Q: What chemical problem does this site pose?

A: The target, a glutaredoxin from Sanguibacter gelidistatuariae, presents a helical face that mixes greasy side chains with charges of both signs, flanked by strands and loops. The binder, a nanobody, has to cover nonpolar surface without stranding the polar groups beside it. All structures and outcomes here come from computation, and no affinity is measured.

Q: The target sequence is: MVGTSAQTNRGDHVTTPTAPALTVTVVTANACHHCHDAIDVLMKNALSYQIDVREVPSSCAEGRELIATHRPPMSPLVLINGEYFSSGRLPRKKLRDYLNAHATPVVVDSDLTPQAARHHG

The starting nanobody is: QVQLVESGGGLVQPGGSLRLSCAASGFTFIYSLMGWFRQDPGKEREFVAALFPSGDDAAYADSVKGRFTISRDNAKNTLYLQMNNPKPEDTAVYYCARLRVSGGKLTIENVDYWGQGTQVTVSS

Here is the predicted structure of the unmutated complex.
């Protein structure tokens, strides 16, 4: 080595490339049965896939703007990374296929986080 | 404007039971992932339980599984923690929390609002 030991900052962690989380925005309305179902399903999927679920009321400024832009025929409006995904009843098969194709699975860190446990009666 | 107000803490004997309540206001409770955390003095808050908006699915820390039950009453905007068979190591300040789901983790970094806390003391 001819005097060219490249010294990177030894305090830096070697970063492993990770896919960014998908942002799922749910624009909700009052008295909306499909909104409750959509948020519940999406939050449960966030345990298995790297997605971030945001609820945005249609009555707030952001929600009004999103409704004006996308003009969904029904509530809720669901966007993934800002792009229209669905409105009304959340299409479960379309969601599953989309997440399998585009989302990074969650890596469970048992040393730092309790493992979630689910039971259905 | 978000408020989370815990109640129901106190002294309980080992093997007894205690029910914590959390009254929520200032946000859409029925769409929210809600949870309980607890803290020993000098330690970070640790996850206890979380409950999805439906009220049908819950996540628990291993240390409380089978003993504690989280539940919600969406009509009353109230979250509950039923503590059965408490042990001395369950002694802590218990905090109601609203969580963001991000990356599948249920840690203090995912909490966007905390209650004031309620003390639970399990006699030894």
């Amino acid at each position: 080595m001819v005097g060219t030991s490249a010294q990177t900052n030894r305090g830096d962690h070697v970063t492993t490339p990770t896919a960014p989380a998908l942002t799922v925005t749910v624009v909700t309305a009052n008295a909306c049965h499909h909104c409750h179902d959509a948020i519940d399903v999406l939050m449960k999927n966030a345990l298995s896939y790297q997605i971030d679920v945001r609820e945005v009321p249609s009555s707030c400024a952001e929600g009004r703007e999103l409704i004006a832009t996308h003009r969904p025929p029904m509530s809720p409006l669901v966007l993934i990374n800002g792009e229209y995904f669905s409105s009304g009843r959340l299409p479960r098969k379309k969601l599953r296929d989309y997440l399998n194709a585009h989302a990074t699975p969650v890596v469970v860190d048992s040393d730092l986080t309790p493992q979630a446990a689910r039971h259905h009666g | 404007q978000v408020q989370l107000v815990e109640s129901g803490g106190g002294l309980v004997q080992p093997g007894g039971s205690l029910r914590l309540s959390c009254a929520a206001s200032g946000f859409t409770f029925i769409y929210s992932l809600m949870g309980w955390f607890r803290q020993d003095p000098g330690k970070e808050r640790e996850f206890v339980a979380a409950l999805f908006p439906s009220g049908d699915d819950a996540a628990y820390a291993d240390s409380v599984k089978g003993r504690f039950t989280i539940s919600r009453d969406n009509a009353k905007n109230t979250l509950y923690l039923q503590m059965n068979n408490p042990k001395p190591e369950d002694t802590a300040v218990y905090y109601c929390a609203r969580l963001r789901v991000s990356g599948g983790k249920l840690t203090i970094e995912n909490v966007d609002y905390w209650g004031q806390g309620t003390q639970v003391t399990v006699s030894s």

How do they meet?

A: Numbering runs sequentially along each chain, without an antibody scheme. The binder's CDR1 loop sits by the target's His36, CDR2 by its Asp40 and Lys44, and CDR3 by its Ala46 and Asp52. Each round mutates the binder and compares it with the parent sequence, the best design so far.

Q: True or false: Gly104→Asn is predicted to strengthen binding to the target.

A: False; predicted binding gets weaker. This CDR3 glycine makes a backbone hydrogen bond to the target's Ala46. Asparagine loses it and lies against the target's Leu47 and Val106, while the pose shifts and binder Tyr31 loses a hydrogen bond too. Glycine may allow a backbone shape that other residues find costly.

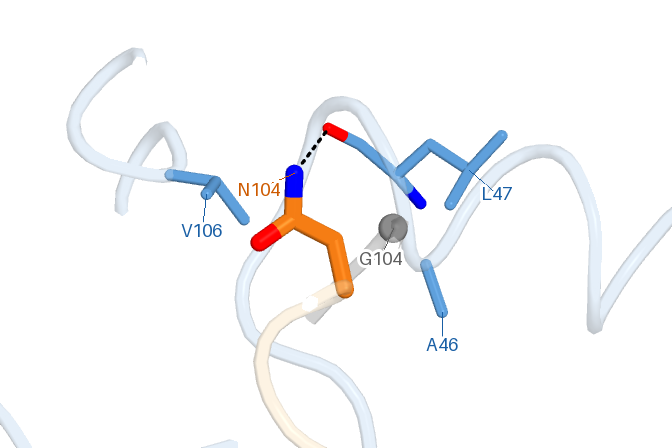
Gly104→Asn near target Ala46, Leu47 and Val106, with the old side chain gray, the new one orange and target residues blue. Throughout, dashed lines are the polar contacts of just the one model drawn; only those that persist from model to model count as bonds in the text.

Q: True or false: with Tyr31→Glu + Ser102→Lys, the modelled binder no longer binds as well as the parent sequence.

A: True, it is predicted to bind far less well, and no reliable pose emerges. In the parent, CDR1's Tyr31 rests on the target's Thr28, Cys35, His36, Ile39 and Glu55 and hydrogen-bonds to its Ala29 backbone, while CDR3's Ser102 hydrogen-bonds to its Asp52. Glutamate could be repelled by target Glu55, but either mutation might be responsible.

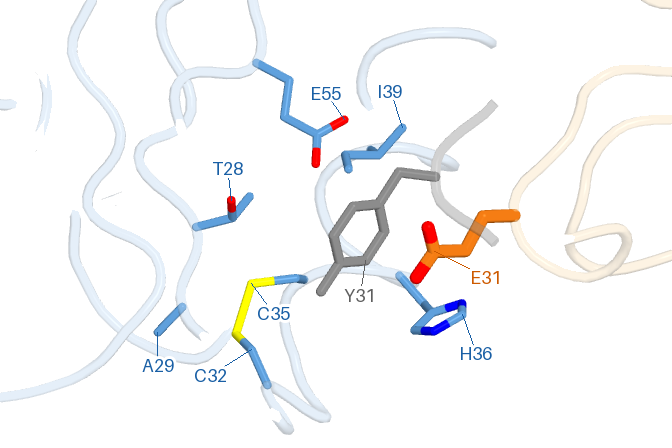
Tyr31→Glu near target Thr28, Cys35, His36, Ile39 and Glu55.

Q: Is the Ile30→Met + Leu106→Phe variant expected to hold on more tightly?

A: Seemingly yes, and it becomes the parent sequence. Met30 keeps the backbone hydrogen bond to the target's His36 and adds side-chain packing there. In CDR3, Leu106 has no lasting contact, whereas phenylalanine reaches the target's Leu47 and Leu112; the binder's Phe47 also meets that Leu112. Added nonpolar contact probably helps, though neither mutation can take sole credit.

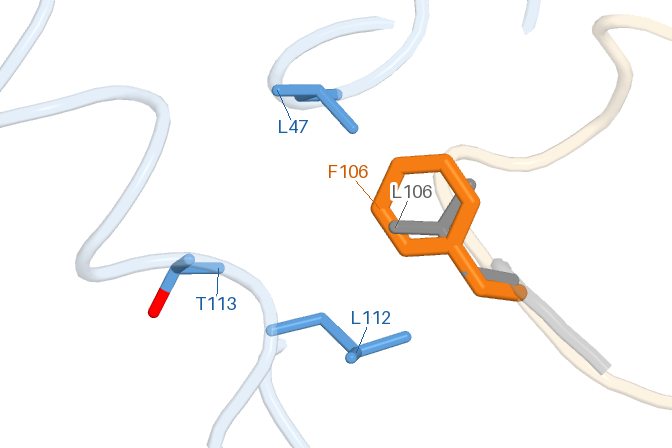
Leu106→Phe near target Leu47, Leu112 and Thr113.

Q: True or false: Pro53→Arg strengthens predicted binding.

A: False; predicted binding gets much weaker, with no dependable pose. This CDR2 proline leans on the target's Met43, and its backbone hydrogen-bonds to the target's His36. A long, charged side chain may fit poorly where a compact ring holds the loop in shape.

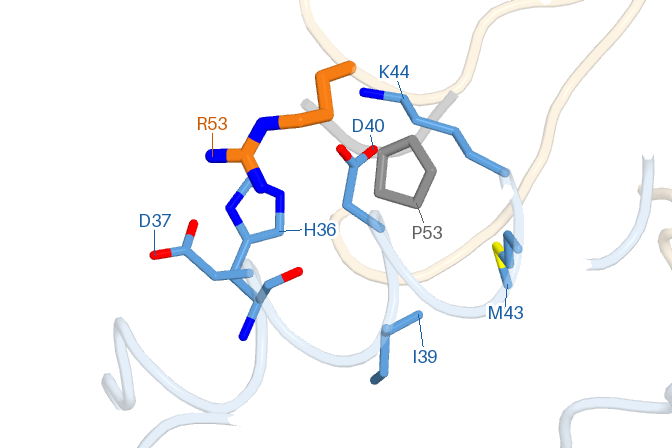
Pro53→Arg, laid onto the parent's pose, near target His36, Asp40 and Met43.

Q: True or false: with Ala58→Thr, predicted binding falls short of the parent's.

A: True, the model binds less well. Ala58, in CDR2, only grazes the target's Gln115 and Arg118, and threonine makes no stable contact. Binder Arg100 even gains a salt bridge to target Asp52, so the contacts do not explain the decline.

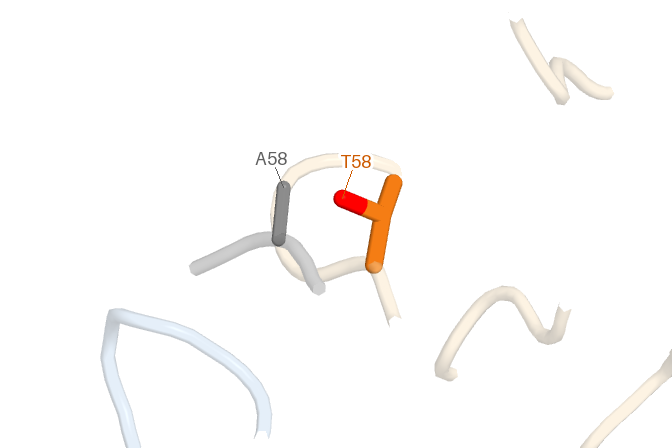
Ala58→Thr, with no target residue close enough to be drawn.

Q: Does the Met30→Asn + Tyr31→Ile variant grip more tightly in the model?

A: Seemingly not; its predicted grip loosens. Asn30 keeps the backbone bond to target His36 but loses the packing. Ile31 still touches the target's His36, Ile39 and Glu55, but gives up its Thr28, Cys35 and Ala29. The pose shifts, and binder Phe106 leaves target Leu112. Both CDR1 positions cover less surface, a plausible cause.

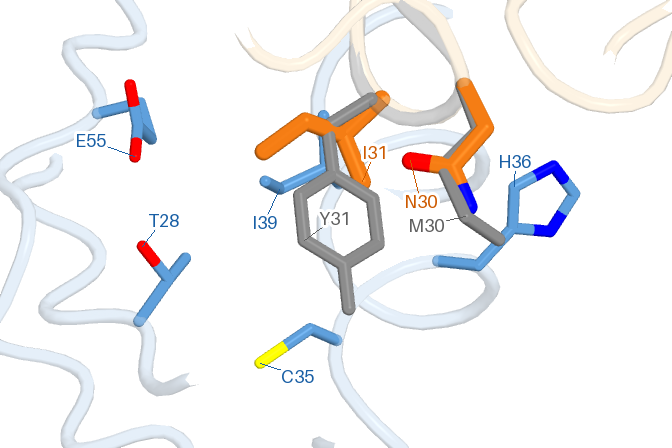
Met30→Asn + Tyr31→Ile, with the old binder laid onto the new pose, near target Thr28, His36, Ile39 and Glu55.

Q: True or false: Pro53→Gln improves computed binding.

A: False; computed binding weakens. Glutamine keeps the backbone bond to target His36 and adds one to target Asp40, but trades packing on the target's Met43 for its Ile39 and Asp40. As the pose moves, binder Ser54 loses its side-chain bond to Asp40 and binder Phe106 slips off target Leu112. Like arginine's result, this suggests that proline's compact shape matters.

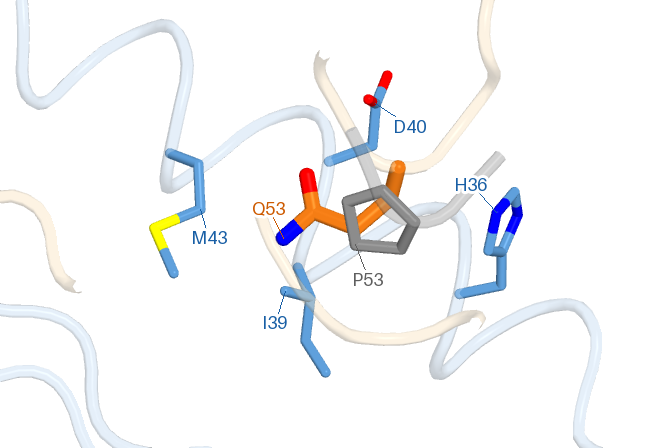
Pro53→Gln near target His36, Ile39, Asp40 and Met43.

Q: True or false: with Ser54→Asn + Gly103→His, the binder is expected to bind less well than the parent sequence.

A: True, predicted binding drops. Asn54, in CDR2, keeps serine's two hydrogen bonds to target Asp40, adds one to target His36 and packs against both. In CDR3, histidine settles on target Gln50, where glycine only brushes nearby residues. These richer contacts leave the loss unexplained.

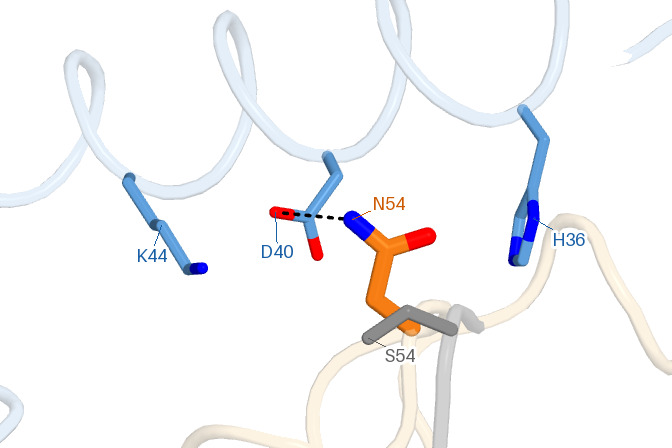
Ser54→Asn near target His36, Asp40 and Lys44.

Q: Does Tyr31→Ile alone give a tighter predicted hold?

A: Seemingly not; the modelled grip loosens greatly. Isoleucine again loses the target's Thr28 and Cys35 and the bond to its Ala29. The pose shifts, and binder Phe47 leaves target Leu112. This isolates position 31, where a short, branched side chain apparently cannot replace a broad ring. Why the version with Asn30 suffers less is unclear.

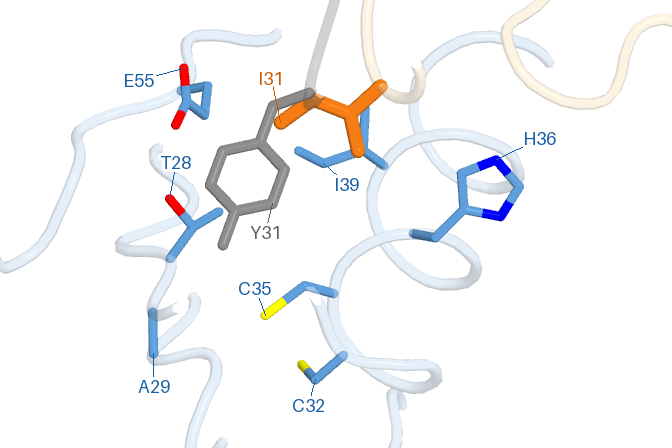
Tyr31→Ile near target Thr28, Ala29, Cys35, His36, Ile39 and Glu55.

Q: True or false: Ser102→Ala + Gly104→Arg is predicted to strengthen binding.

A: False; predicted binding gets much weaker. Alanine has no hydroxyl to offer target Asp52 and merely skims target Ile51. Arginine touches target Val106 but, like asparagine earlier, lacks glycine's backbone bond to target Ala46. Binder Phe47 also loses target Leu112. CDR3 gives up two hydrogen bonds together, so their separate costs are unknown.

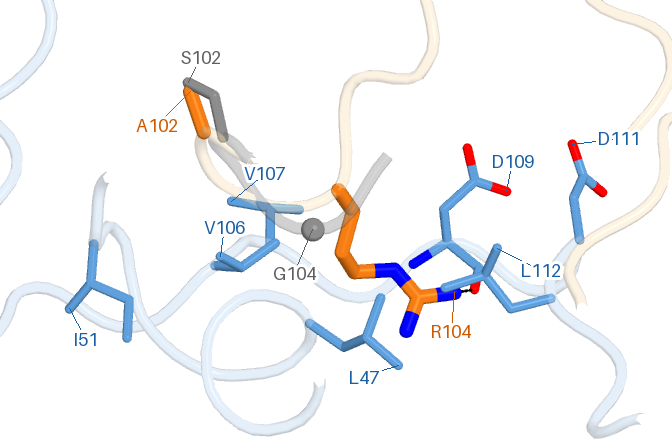
Ser102→Ala + Gly104→Arg near target Leu47, Ile51 and Val106.

Q: True or false: with Gly103→Val, the modelled binder no longer matches the parent sequence.

A: False; it is predicted to bind about as well, and the parent stays. Both residues only brush the target's Ala46, Ile51, Asp52 and Val106, although binder Val101 loses its packing on Ala46. This position appears to have room for valine but little use for it.

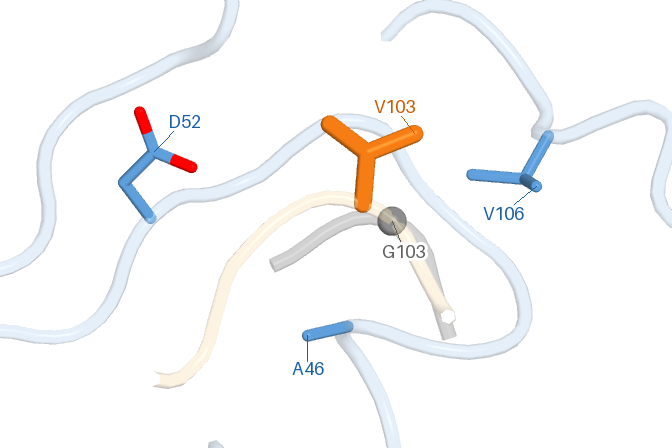
Gly103→Val near target Ala46, Asp52 and Val106.

Q: Is the Ser54→Lys + Gly104→Asp variant expected to hold on more tightly?

A: Seemingly not; its predicted grip is far looser, and no trustworthy pose forms. The parent uses these positions to hydrogen-bond to the target's Asp40 and Ala46. Lysine might pair with Asp40, but the target's own Lys44 is close by, and Gly104 is replaced once more. Either mutation could do the damage.

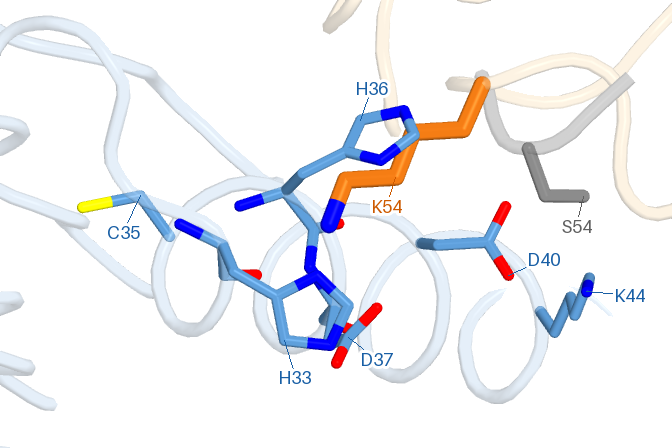
Ser54→Lys, laid onto the parent's pose, near target His36, Asp40 and Lys44.

Q: True or false: Pro53→Arg + Asp57→Gln strengthens computed binding.

A: False; computed binding is much weaker, again without a credible pose. Neutral glutamine cannot make the salt bridges that CDR2's Asp57 forms with the target's Lys44 and Arg118. However, Arg53 alone has the same effect, so this says little about position 57.

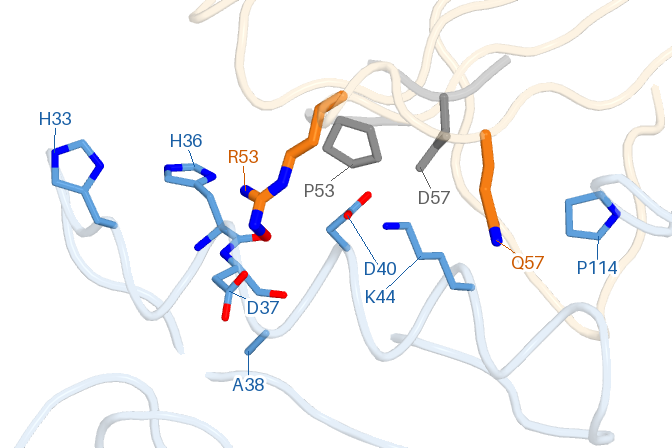
Pro53→Arg + Asp57→Gln near target His36, Asp40 and Lys44.

Q: True or false: with Tyr31→Leu + Phe106→Ile, predicted binding falls below the parent's.

A: True, the model binds far less well. Leucine keeps most of tyrosine's partners but loses the target's Cys35 and the bond to its Ala29. Ile106 retains target Leu47, but neither it nor binder Phe47 reaches target Leu112. Both aromatic rings may offer reach that these smaller groups lack.

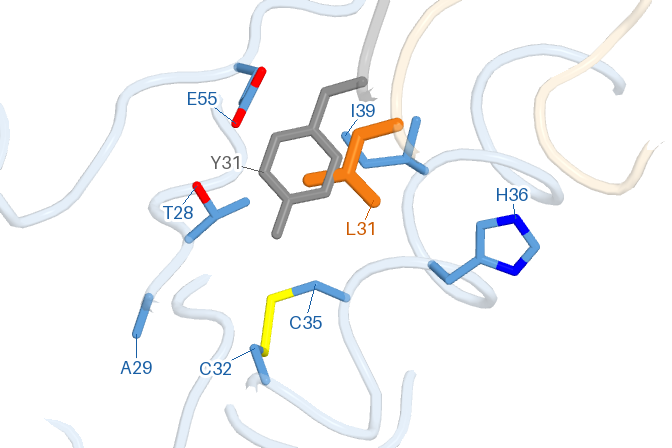
Tyr31→Leu near target Thr28, Ala29, Cys35, His36, Ile39 and Glu55.

Q: Does the Ser54→Gly + Lys105→Leu variant grip more tightly in the model?

A: Seemingly yes, and it is the new parent sequence. Gly54 keeps only the backbone bond to target Asp40. In CDR3, Leu105 exchanges lysine's salt bridge to target Asp109 for packing on the target's Ala46 and Leu47. The pose shifts, costing binder Tyr31 its bond to target Ala29 and binder Leu33 and Val101 some packing. Covering the greasy helix surface may outweigh these losses, though neither mutation appears alone.

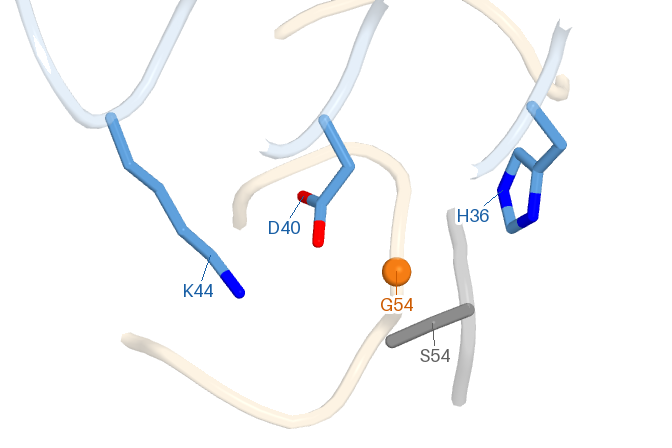
Ser54→Gly near target His36, Asp40 and Lys44.

Q: True or false: Asp57→Glu is predicted to strengthen binding.

A: True, predicted binding improves, and the mutation carries forward. Aspartate packs against target Lys44 and forms a salt bridge with it. In a shifted pose, glutamate gives up the bridge but lies along both Lys44 and target Leu47. Its extra methylene probably helps it reach that nonpolar surface, while binder Asp56 pairs with the lysine's charge.

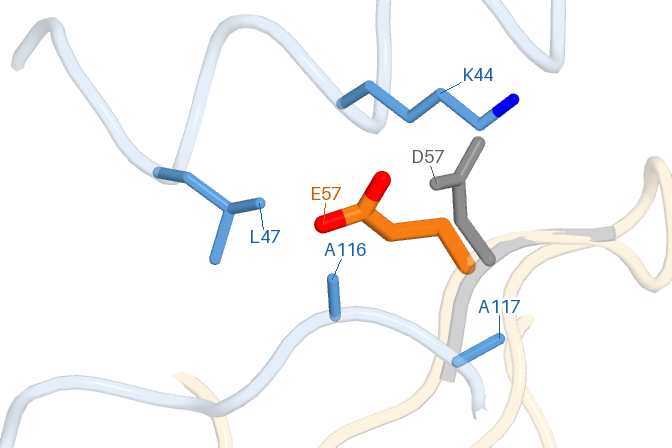
Asp57→Glu near target Lys44, Leu47, Ala116 and Ala117.

Q: True or false: with Met30→Tyr + Glu57→Trp, the binder is expected to bind less well than the parent sequence.

A: True, predicted binding falls sharply. Tyr30 packs on target His36 but loses the backbone bond. Trp57 keeps target Lys44 but leaves the target's Leu47 for its Gln115 and Ala116. The shifted pose brings new contacts elsewhere, yet breaks binder Pro53's bond to target His36 and binder Asp56's salt bridge to target Lys44. The added bulk may push the loops off the helix.

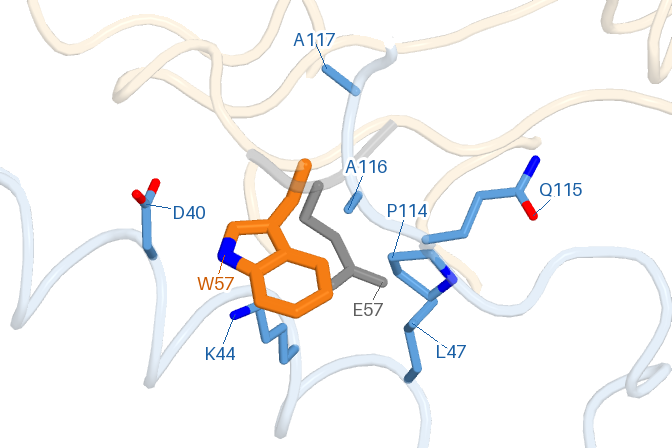
Glu57→Trp near target Lys44, Leu47, Gln115 and Ala116.

Q: Does the Asp56→Tyr + Ala58→Met variant have a tighter predicted hold?

A: Seemingly not; its modelled grip loosens greatly. In CDR2, Asp56 sits near the like charge of target Asp40, but pairs with the target's Lys44 and makes a backbone bond to its His119, while Ala58 rests on its Ala117. Neither replacement finds a lasting partner. The pose shifts and binder Met30 loses target His36; new contacts, including a salt bridge from binder Glu57 to target Lys44, apparently cannot compensate.

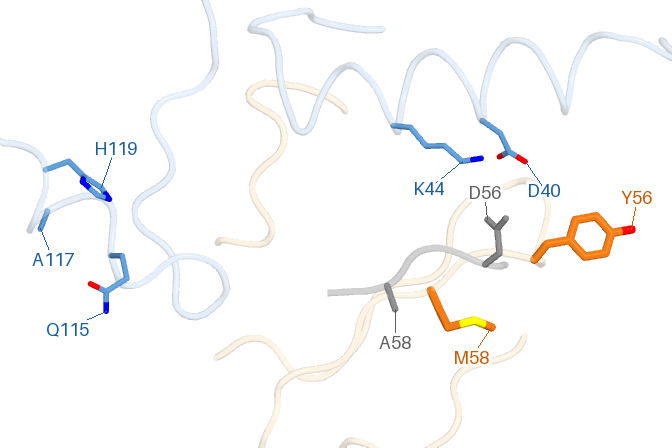
Asp56→Tyr + Ala58→Met near target Asp40, Lys44, Ala117 and His119.

Q: Which design comes out best?

A: The one carrying Ile30→Met + Ser54→Gly + Asp57→Glu + Lys105→Leu + Leu106→Phe. It is predicted to bind far better than the starting nanobody, with a confidently modelled interface.

Its sequence is: QVQLVESGGGLVQPGGSLRLSCAASGFTFMYSLMGWFRQDPGKEREFVAALFPGGDEAAYADSVKGRFTISRDNAKNTLYLQMNNPKPEDTAVYYCARLRVSGGLFTIENVDYWGQGTQVTVSS

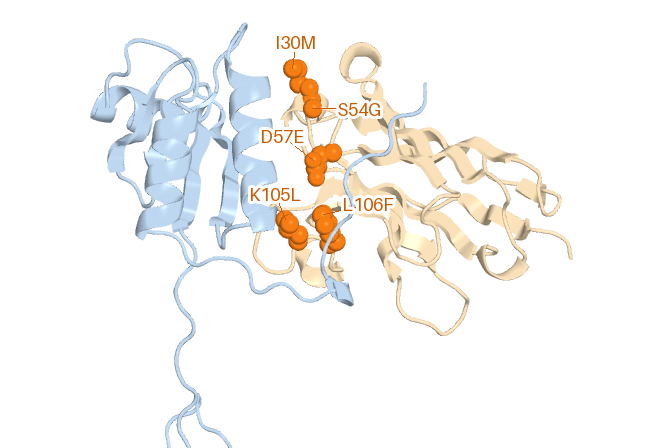
The whole final complex, with the target pale blue, the binder pale orange and side chains that differ from the start as orange spheres.

Q: What does this target want from a binder?

A: The predictions favor nonpolar cover for its helical face. The binder's Phe52, Pro53 and Val101 meet target Met43, and its Phe52, Glu57, Leu105 and Phe106 surround target Leu47. In CDR1, they favor methionine at 30 against target His36 and tyrosine at 31, probably for its broad ring, since its hydrogen bond is absent from the best design.

Polar anchors accompany that packing: the binder's backbone at 30, 53 and 54 bonds to target His36 and Asp40, its Asp56 pairs with target Lys44, and its Ser102 bonds to target Asp52.

The predictions argue against replacing binder Tyr31, Pro53 or Gly104 and against enlarging Ala58. Large rings at 30, 56 and 57 also fare poorly, though only in paired mutations. Extra contacts are no guarantee, so each gain needs weighing against what the rest of the interface loses.